User: The target is a radical SAM protein from Bacillales: MEDVFILDKRLGIAVPVLDGEWEEYPQEERQEILFTWEKIRGGIPDRISELETQINRRQDQLADEENFELSCKLNSEIADLASIINDLWLWYRANQEIGGKLHR
The starting design is a 93-residue minibinder: MSDDDDLSAEERLERLVERLAEVYRGGDRREIEEIFEEIVEVGRDRPDLQLLLRMVRRILRMLRDPDVDPRAIEINIKSFIQLFAKFIRKQRQ
Where does it sit?

Model: It lies along two target helices and their connecting loop, from Glu52 to Arg93. The binder's fifth helix supplies most contacts, helped by its fourth. Target Leu62 and Phe68 mark one end of the site, while target Asn86 and Trp89 meet a binder loop at the other. All structures and binding outcomes here are computed predictions, with nothing measured.

User: What happens with binder edits p.Met55Arg, p.Val68Asn, p.Gln82Glu and p.Lys86Leu?

Model: The mutant shows a large predicted loss. In the starting baseline, binder Met55 rests against target Asn75, Val68 grazes target Asn86, and Gln82 meets target Leu62. Binder Lys86 hydrogen-bonds to the target backbone at Leu62 and Glu65. The mutant cannot be placed reliably, and no single edit can be blamed.

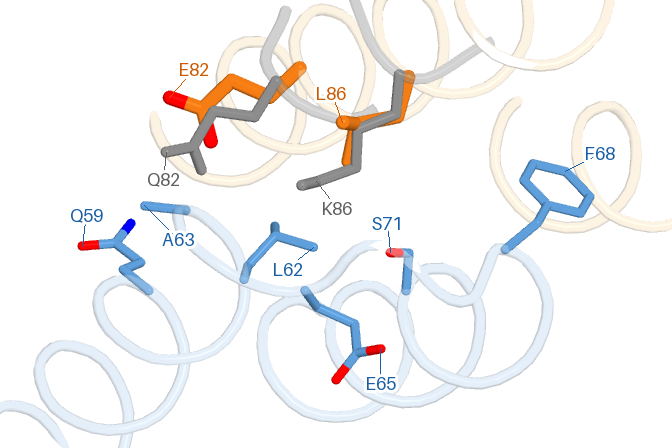
Edits p.Lys86Leu and p.Gln82Glu near target Leu62 and Glu65, with old side chains gray, new ones orange and target residues blue. Dashes in these pictures mark polar contacts in a single prediction; the text counts only contacts that most of the models share.

User: And p.Lys86Val alone?

Model: It is predicted to impair binding severely, leaving no dependable pose. Valine's short hydrocarbon side chain cannot reproduce lysine's hydrogen bonds to the target backbone, which may matter in this particular baseline.

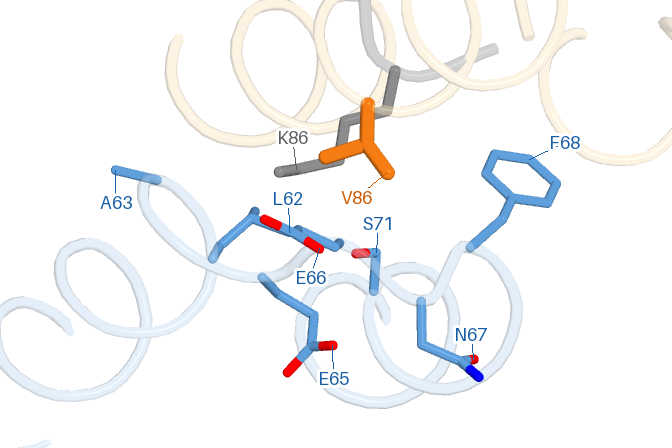
Edit p.Lys86Val beside target Leu62, Glu65 and Ser71.

User: What about p.Leu83Val?

Model: The modelled interface improves, and this mutant becomes the baseline. On the fifth helix, leucine touches target Phe68, Ser71, Cys72 and Asn75; valine trades Cys72 for Leu62. Binder Met55 now reaches target Cys72 and binder Lys90 forms a salt bridge with target Glu69, though binder Lys86 stops packing against target Leu62. The smaller side chain may let the helices settle together differently.

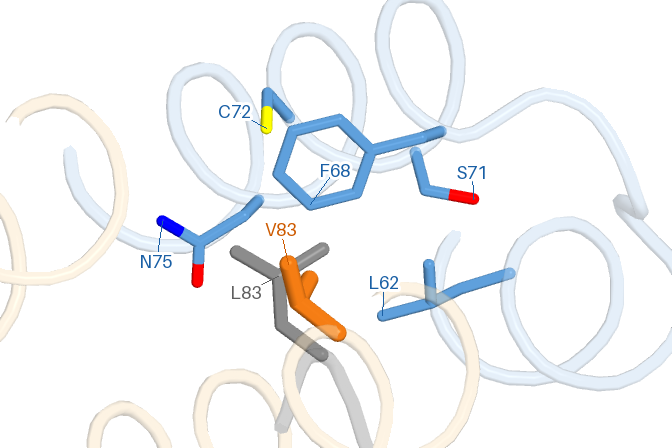
Edit p.Leu83Val among target Leu62, Phe68, Ser71, Cys72 and Asn75.

User: How does p.Lys90Val fare?

Model: It comes out far behind in the prediction. Binder Lys90, late in the fifth helix, lies against target Phe68 and pairs with Glu69. Valine has neither its reach nor its charge, a plausible reason why the mutant's placement becomes uncertain.

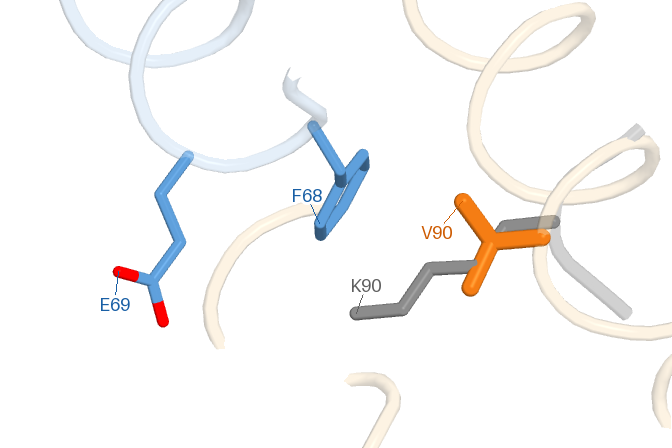
Edit p.Lys90Val beside target Phe68 and Glu69.

User: What does p.Arg58Tyr do?

Model: It brings a predicted loss. The arginine, on the binder's fourth helix, rests on target Ala79, whereas tyrosine only skims Ala79 and Ser83. A rigid ring may follow this surface less well than a flexible chain.

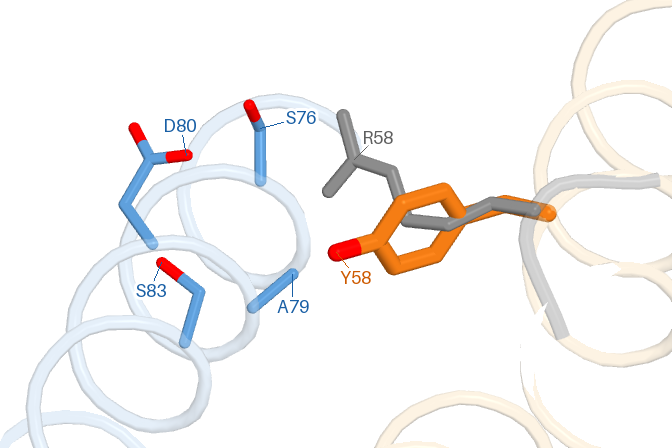
Edit p.Arg58Tyr near target Ala79 and Ser83.

User: And p.Phe87Arg?

Model: The modelled interface deteriorates sharply. Binder Phe87, on the fifth helix, contacts target Phe68, and the mutant has no trustworthy pose. A long, positively charged side chain may be hard to accommodate here.

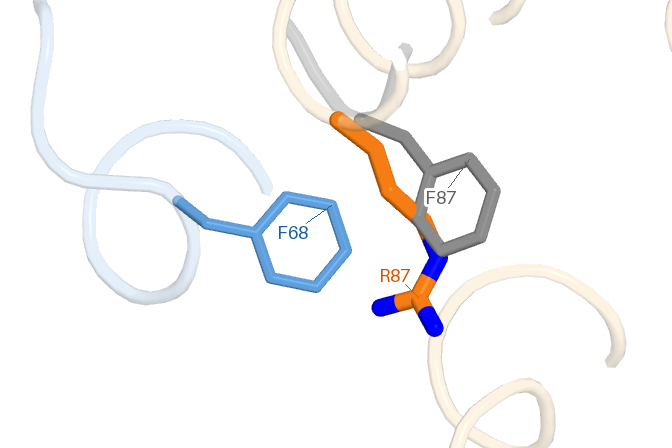
Edit p.Phe87Arg beside target Phe68.

User: What about p.Asp67Ile, p.Val68Leu, p.Phe80His and p.Gln82Ile together?

Model: They are predicted to impair binding greatly. Locally, little changes: binder residues 67, 80 and 82 keep their respective contacts with target Leu90, Asn75 (faintly) and Leu62, while binder Leu68 sits more fully against target Asn86. Elsewhere, binder Val83 loses target Ser71 and binder Lys90 loses its salt bridge, but other contacts form, including a salt bridge from binder Arg71 to target Glu52. This mixed picture does not explain so large a setback.

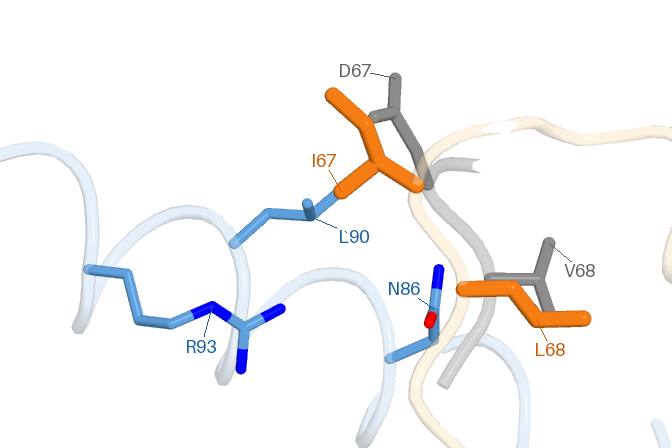
Edits p.Asp67Ile and p.Val68Leu near target Asn86, Leu90 and Arg93.

User: What follows from p.Asp69Phe?

Model: A large predicted gain, making this the new baseline. In the binder loop, aspartate offers just a backbone hydrogen bond to target Asn86. Phenylalanine keeps it and nestles against target Trp89, Leu90 and Arg93, probably covering nonpolar surface that suits a carboxylate poorly. Binder Asp67 and Ala72 also gain contacts with target Asn86, and binder Ile75 with target Ala82, although the salt bridge from binder Lys90 disappears.

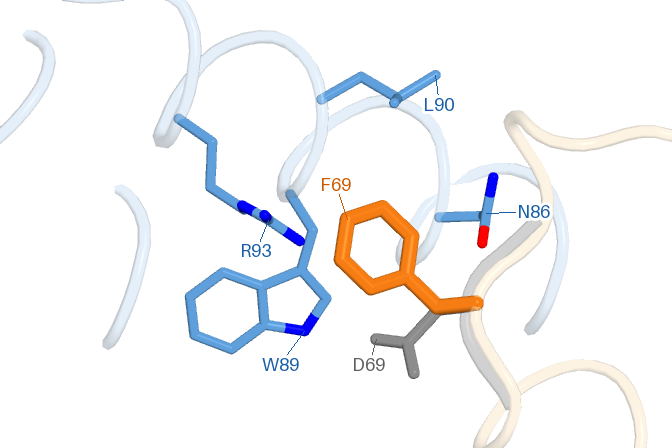
Edit p.Asp69Phe among target Asn86, Trp89, Leu90 and Arg93.

User: How about p.Leu52Ile, p.Val68Arg, p.Ile75Met and p.Lys86His?

Model: This mutant falls far behind in the prediction. In the baseline, binder Leu52 touches target Phe68, Val68 brushes target Asn86, Ile75 spans target Ile55 and Ala82, and Lys86 hydrogen-bonds to the backbone of target Leu62. Several parts of the interface change at once, and without a reliable pose the cause stays unresolved.

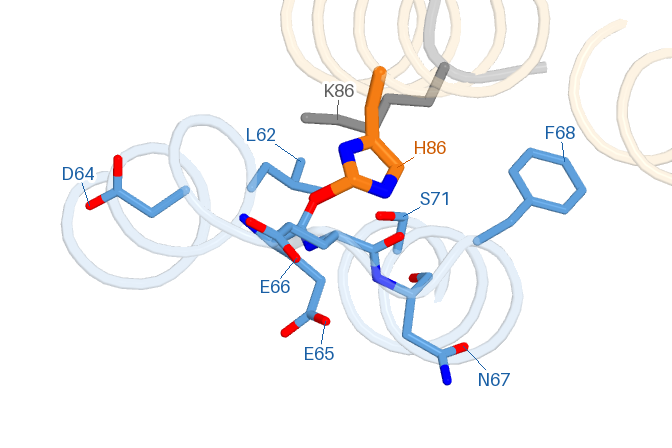
Edit p.Lys86His near target Leu62, Glu65 and Phe68.

User: And p.Val42Ile, p.Asp67Arg, p.Gln82Gly and p.Lys86Val?

Model: The combination is predicted to improve binding, and all four edits enter the baseline. Binder Val86 gives up lysine's hydrogen bond and lies against target Glu66, Phe68 and Ser71, while Gly82 retains only a faint touch on target Leu62. Binder Arg67 preserves aspartate's contacts, and residue 42, in the third helix, has no consistent target contact either way. New hydrogen bonds link the backbone of binder Ile75 to target Gln59, and binder Arg89 to the backbone of target Glu65.

Alone in the starting design, p.Lys86Val gives a large predicted loss, so its effect appears to depend on its surroundings. Glycine may make room for a different fit, but no mutant isolates that idea.

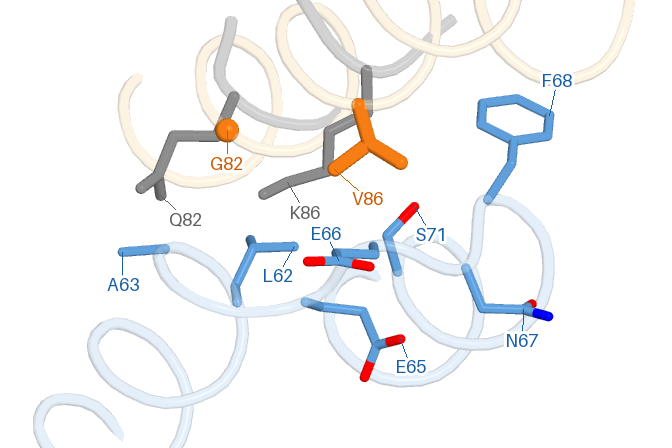
Edits p.Lys86Val and p.Gln82Gly near target Leu62, Glu66, Phe68 and Ser71.

User: What does p.Val86Ala change?

Model: Predicted binding stays about level, so the baseline keeps valine. Alanine holds on to target Phe68 but drops Glu66 and Ser71, and binder Arg58 slips off target Ala79. Those contacts seem dispensable in this setting.

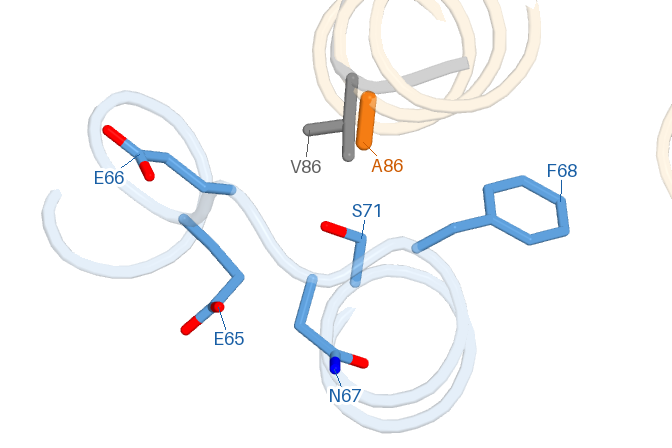
Edit p.Val86Ala beside target Glu66, Phe68 and Ser71.

User: And p.Arg67Ser?

Model: The prediction is essentially unchanged, and the baseline stands. Serine loses this loop position's contact with target Leu90 but keeps the backbone hydrogen bond to target Asn86, which requires no particular side chain.

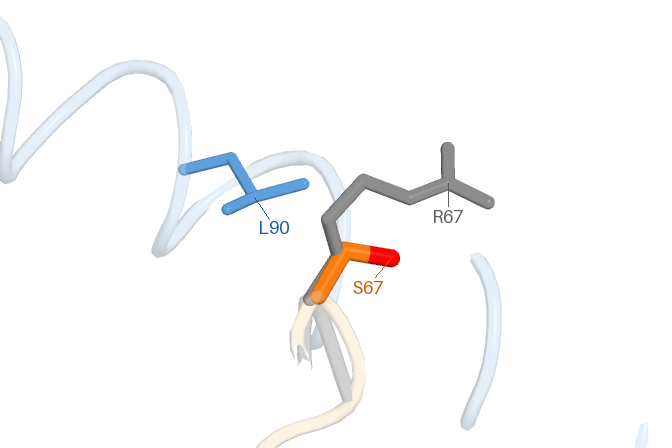
Edit p.Arg67Ser near target Leu90.

User: What about p.Arg67Lys?

Model: It roughly ties with the baseline in the prediction and is not adopted. Lysine, long and positive like arginine, preserves the contacts with both target Asn86 and Leu90.

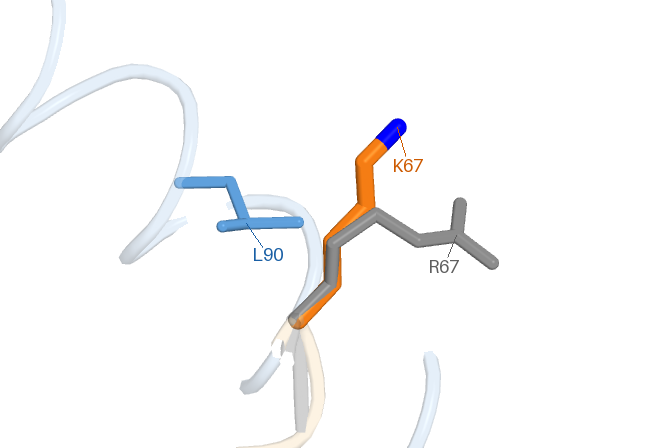
Edit p.Arg67Lys near target Leu90.

User: And p.Arg67His?

Model: The modelled interface holds steady, and arginine stays. Histidine makes the same contacts with target Asn86 and Leu90, suggesting that neither arginine's length nor its full charge is needed.

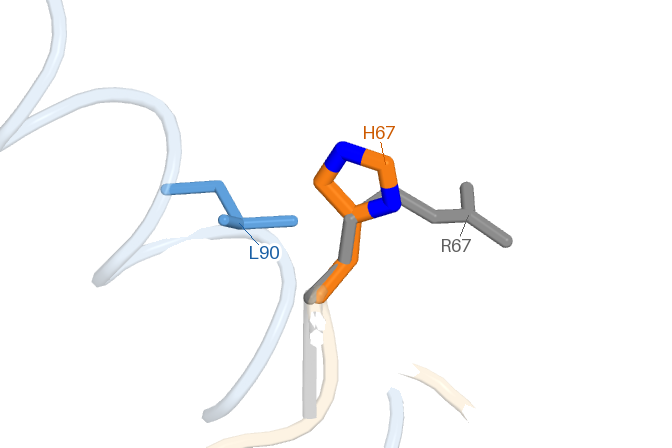
Edit p.Arg67His near target Leu90.

User: How does p.Phe87Asp fare?

Model: There is no clear predicted gain or loss, so phenylalanine remains. Aspartate still touches target Phe68, so this baseline apparently does without an aromatic ring here. The contrast with arginine could reflect size, the sign of the charge or the changed baseline; the contacts do not settle it.

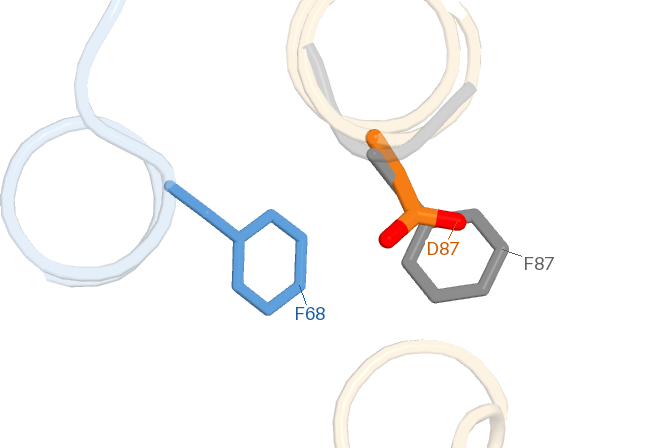
Edit p.Phe87Asp beside target Phe68.

User: What happens with p.Arg67Phe, p.Phe69Met, p.Ala72Val and p.Phe87Met?

Model: The mutant comes out about even in the prediction and is not carried forward. Binder Met69 keeps target Trp89 but loses Leu90 and Arg93, while binder Val72 adds target Ala82 to its Asn86 contact. Binder residues 67 and 87 keep their partners. On the fourth helix, Leu51 and Leu52 leave target Phe68, and Arg58 leaves target Ala79. The added packing may offset these losses, but the individual effects cannot be separated.

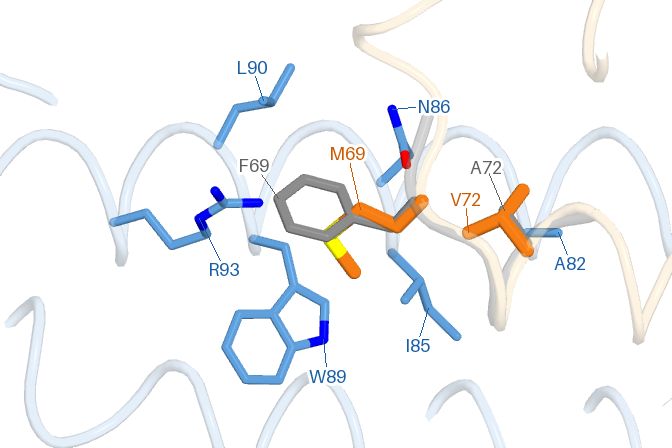
Edits p.Phe69Met and p.Ala72Val among target Ala82, Asn86, Trp89, Leu90 and Arg93.

User: And p.Arg58Asn, p.Ile75Arg, p.Asn76Trp and p.Lys78Asn?

Model: The modelled interface deteriorates badly. Binder Asn58 loses arginine's hydrogen bond to target Asn75 and its contact with Ala79. Binder Arg75 keeps target Ile55 but loses Ala82 and the hydrogen bond to Gln59, which binder Asn78 now scarcely reaches. Binder Trp76 spreads from target Ala79 onto Ala82 and Ser83 and adds a hydrogen bond, without rescuing the mutant. Shortening two long side chains and placing a charge on a nonpolar patch could both contribute.

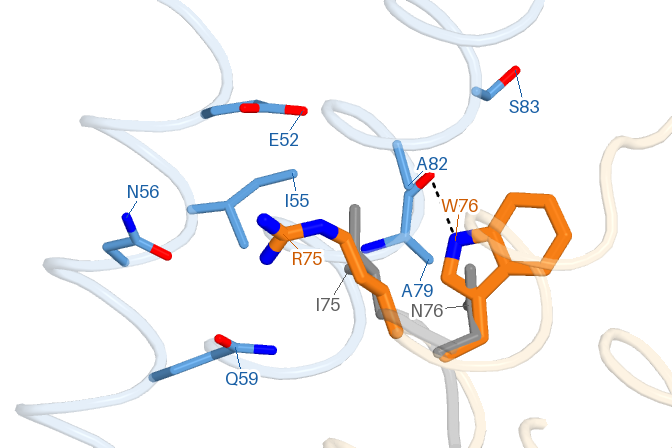
Edits p.Ile75Arg and p.Asn76Trp near target Ile55, Gln59, Ala79 and Ala82.

User: What about p.Arg67Glu, p.Arg71Gln, p.Ser79Ala and p.Gly82Ala?

Model: Predicted binding is much the same, leaving the baseline in place. Binder Glu67 keeps arginine's contacts, and Gln71 replaces a salt bridge to target Glu52 with hydrogen bonds to target Glu52 and Trp89. Binder Ala79 loses serine's hydrogen bond to target Asn75 but stays against Ile78, while binder Ala82 meets target Leu62 more fully than glycine. These exchanges may balance out.

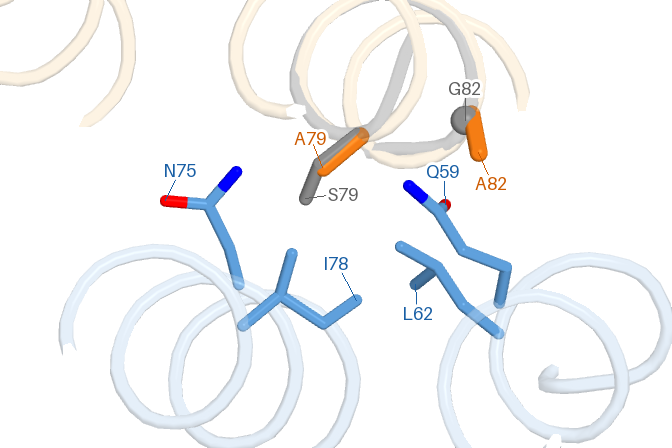
Edits p.Ser79Ala and p.Gly82Ala near target Leu62, Asn75 and Ile78.

User: Which design is best overall?

Model: The baseline carrying p.Val42Ile, p.Asp67Arg, p.Asp69Phe, p.Gln82Gly, p.Leu83Val and p.Lys86Val. It comes out far ahead of the start in the prediction, with a confidently modelled interface.
Its sequence is: MSDDDDLSAEERLERLVERLAEVYRGGDRREIEEIFEEIVEIGRDRPDLQLLLRMVRRILRMLRDPRVFPRAIEINIKSFIGVFAVFIRKQRQ

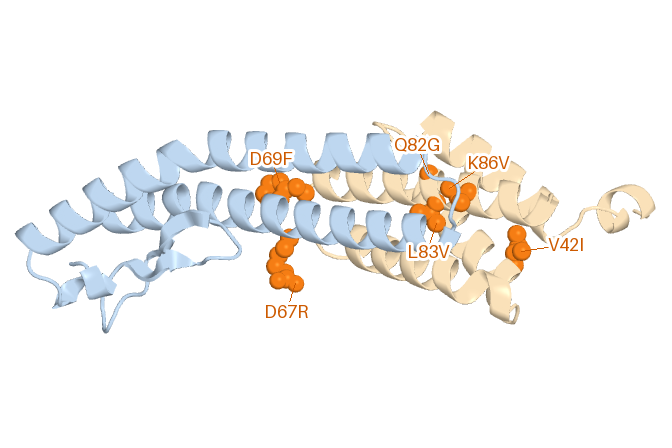
The whole final complex, with the target pale blue, the binder pale orange and side chains that differ from the start as orange spheres.

User: So what does this target want from a binder?

Model: The predictions favor well-fitted nonpolar contacts at both ends of the site. The clearest evidence is for phenylalanine at binder position 69, against target Trp89, Leu90 and Arg93, and a compact valine at 83, among target Leu62, Phe68, Ser71 and Asn75. Methionine at 69 is tolerated in one combination. Between these ends, the favored design sets binder Ile75 against target Ile55 and Ala82, and flexible Arg58 against target Asn75 and Ala79.

Small side chains at binder positions 82 and 86 work together in the modelled interface. Position 67, which hydrogen-bonds through its backbone, accepts varied side chains, and 87 tolerates aspartate in the best design.

The predictions argue against tyrosine at binder position 58, arginine at 87 and valine in place of Lys90, each tried in only one baseline. They also disfavor changing 58, 75, 76 and 78 together as tried here, and replacing Lys86 with valine in the otherwise unchanged starting design.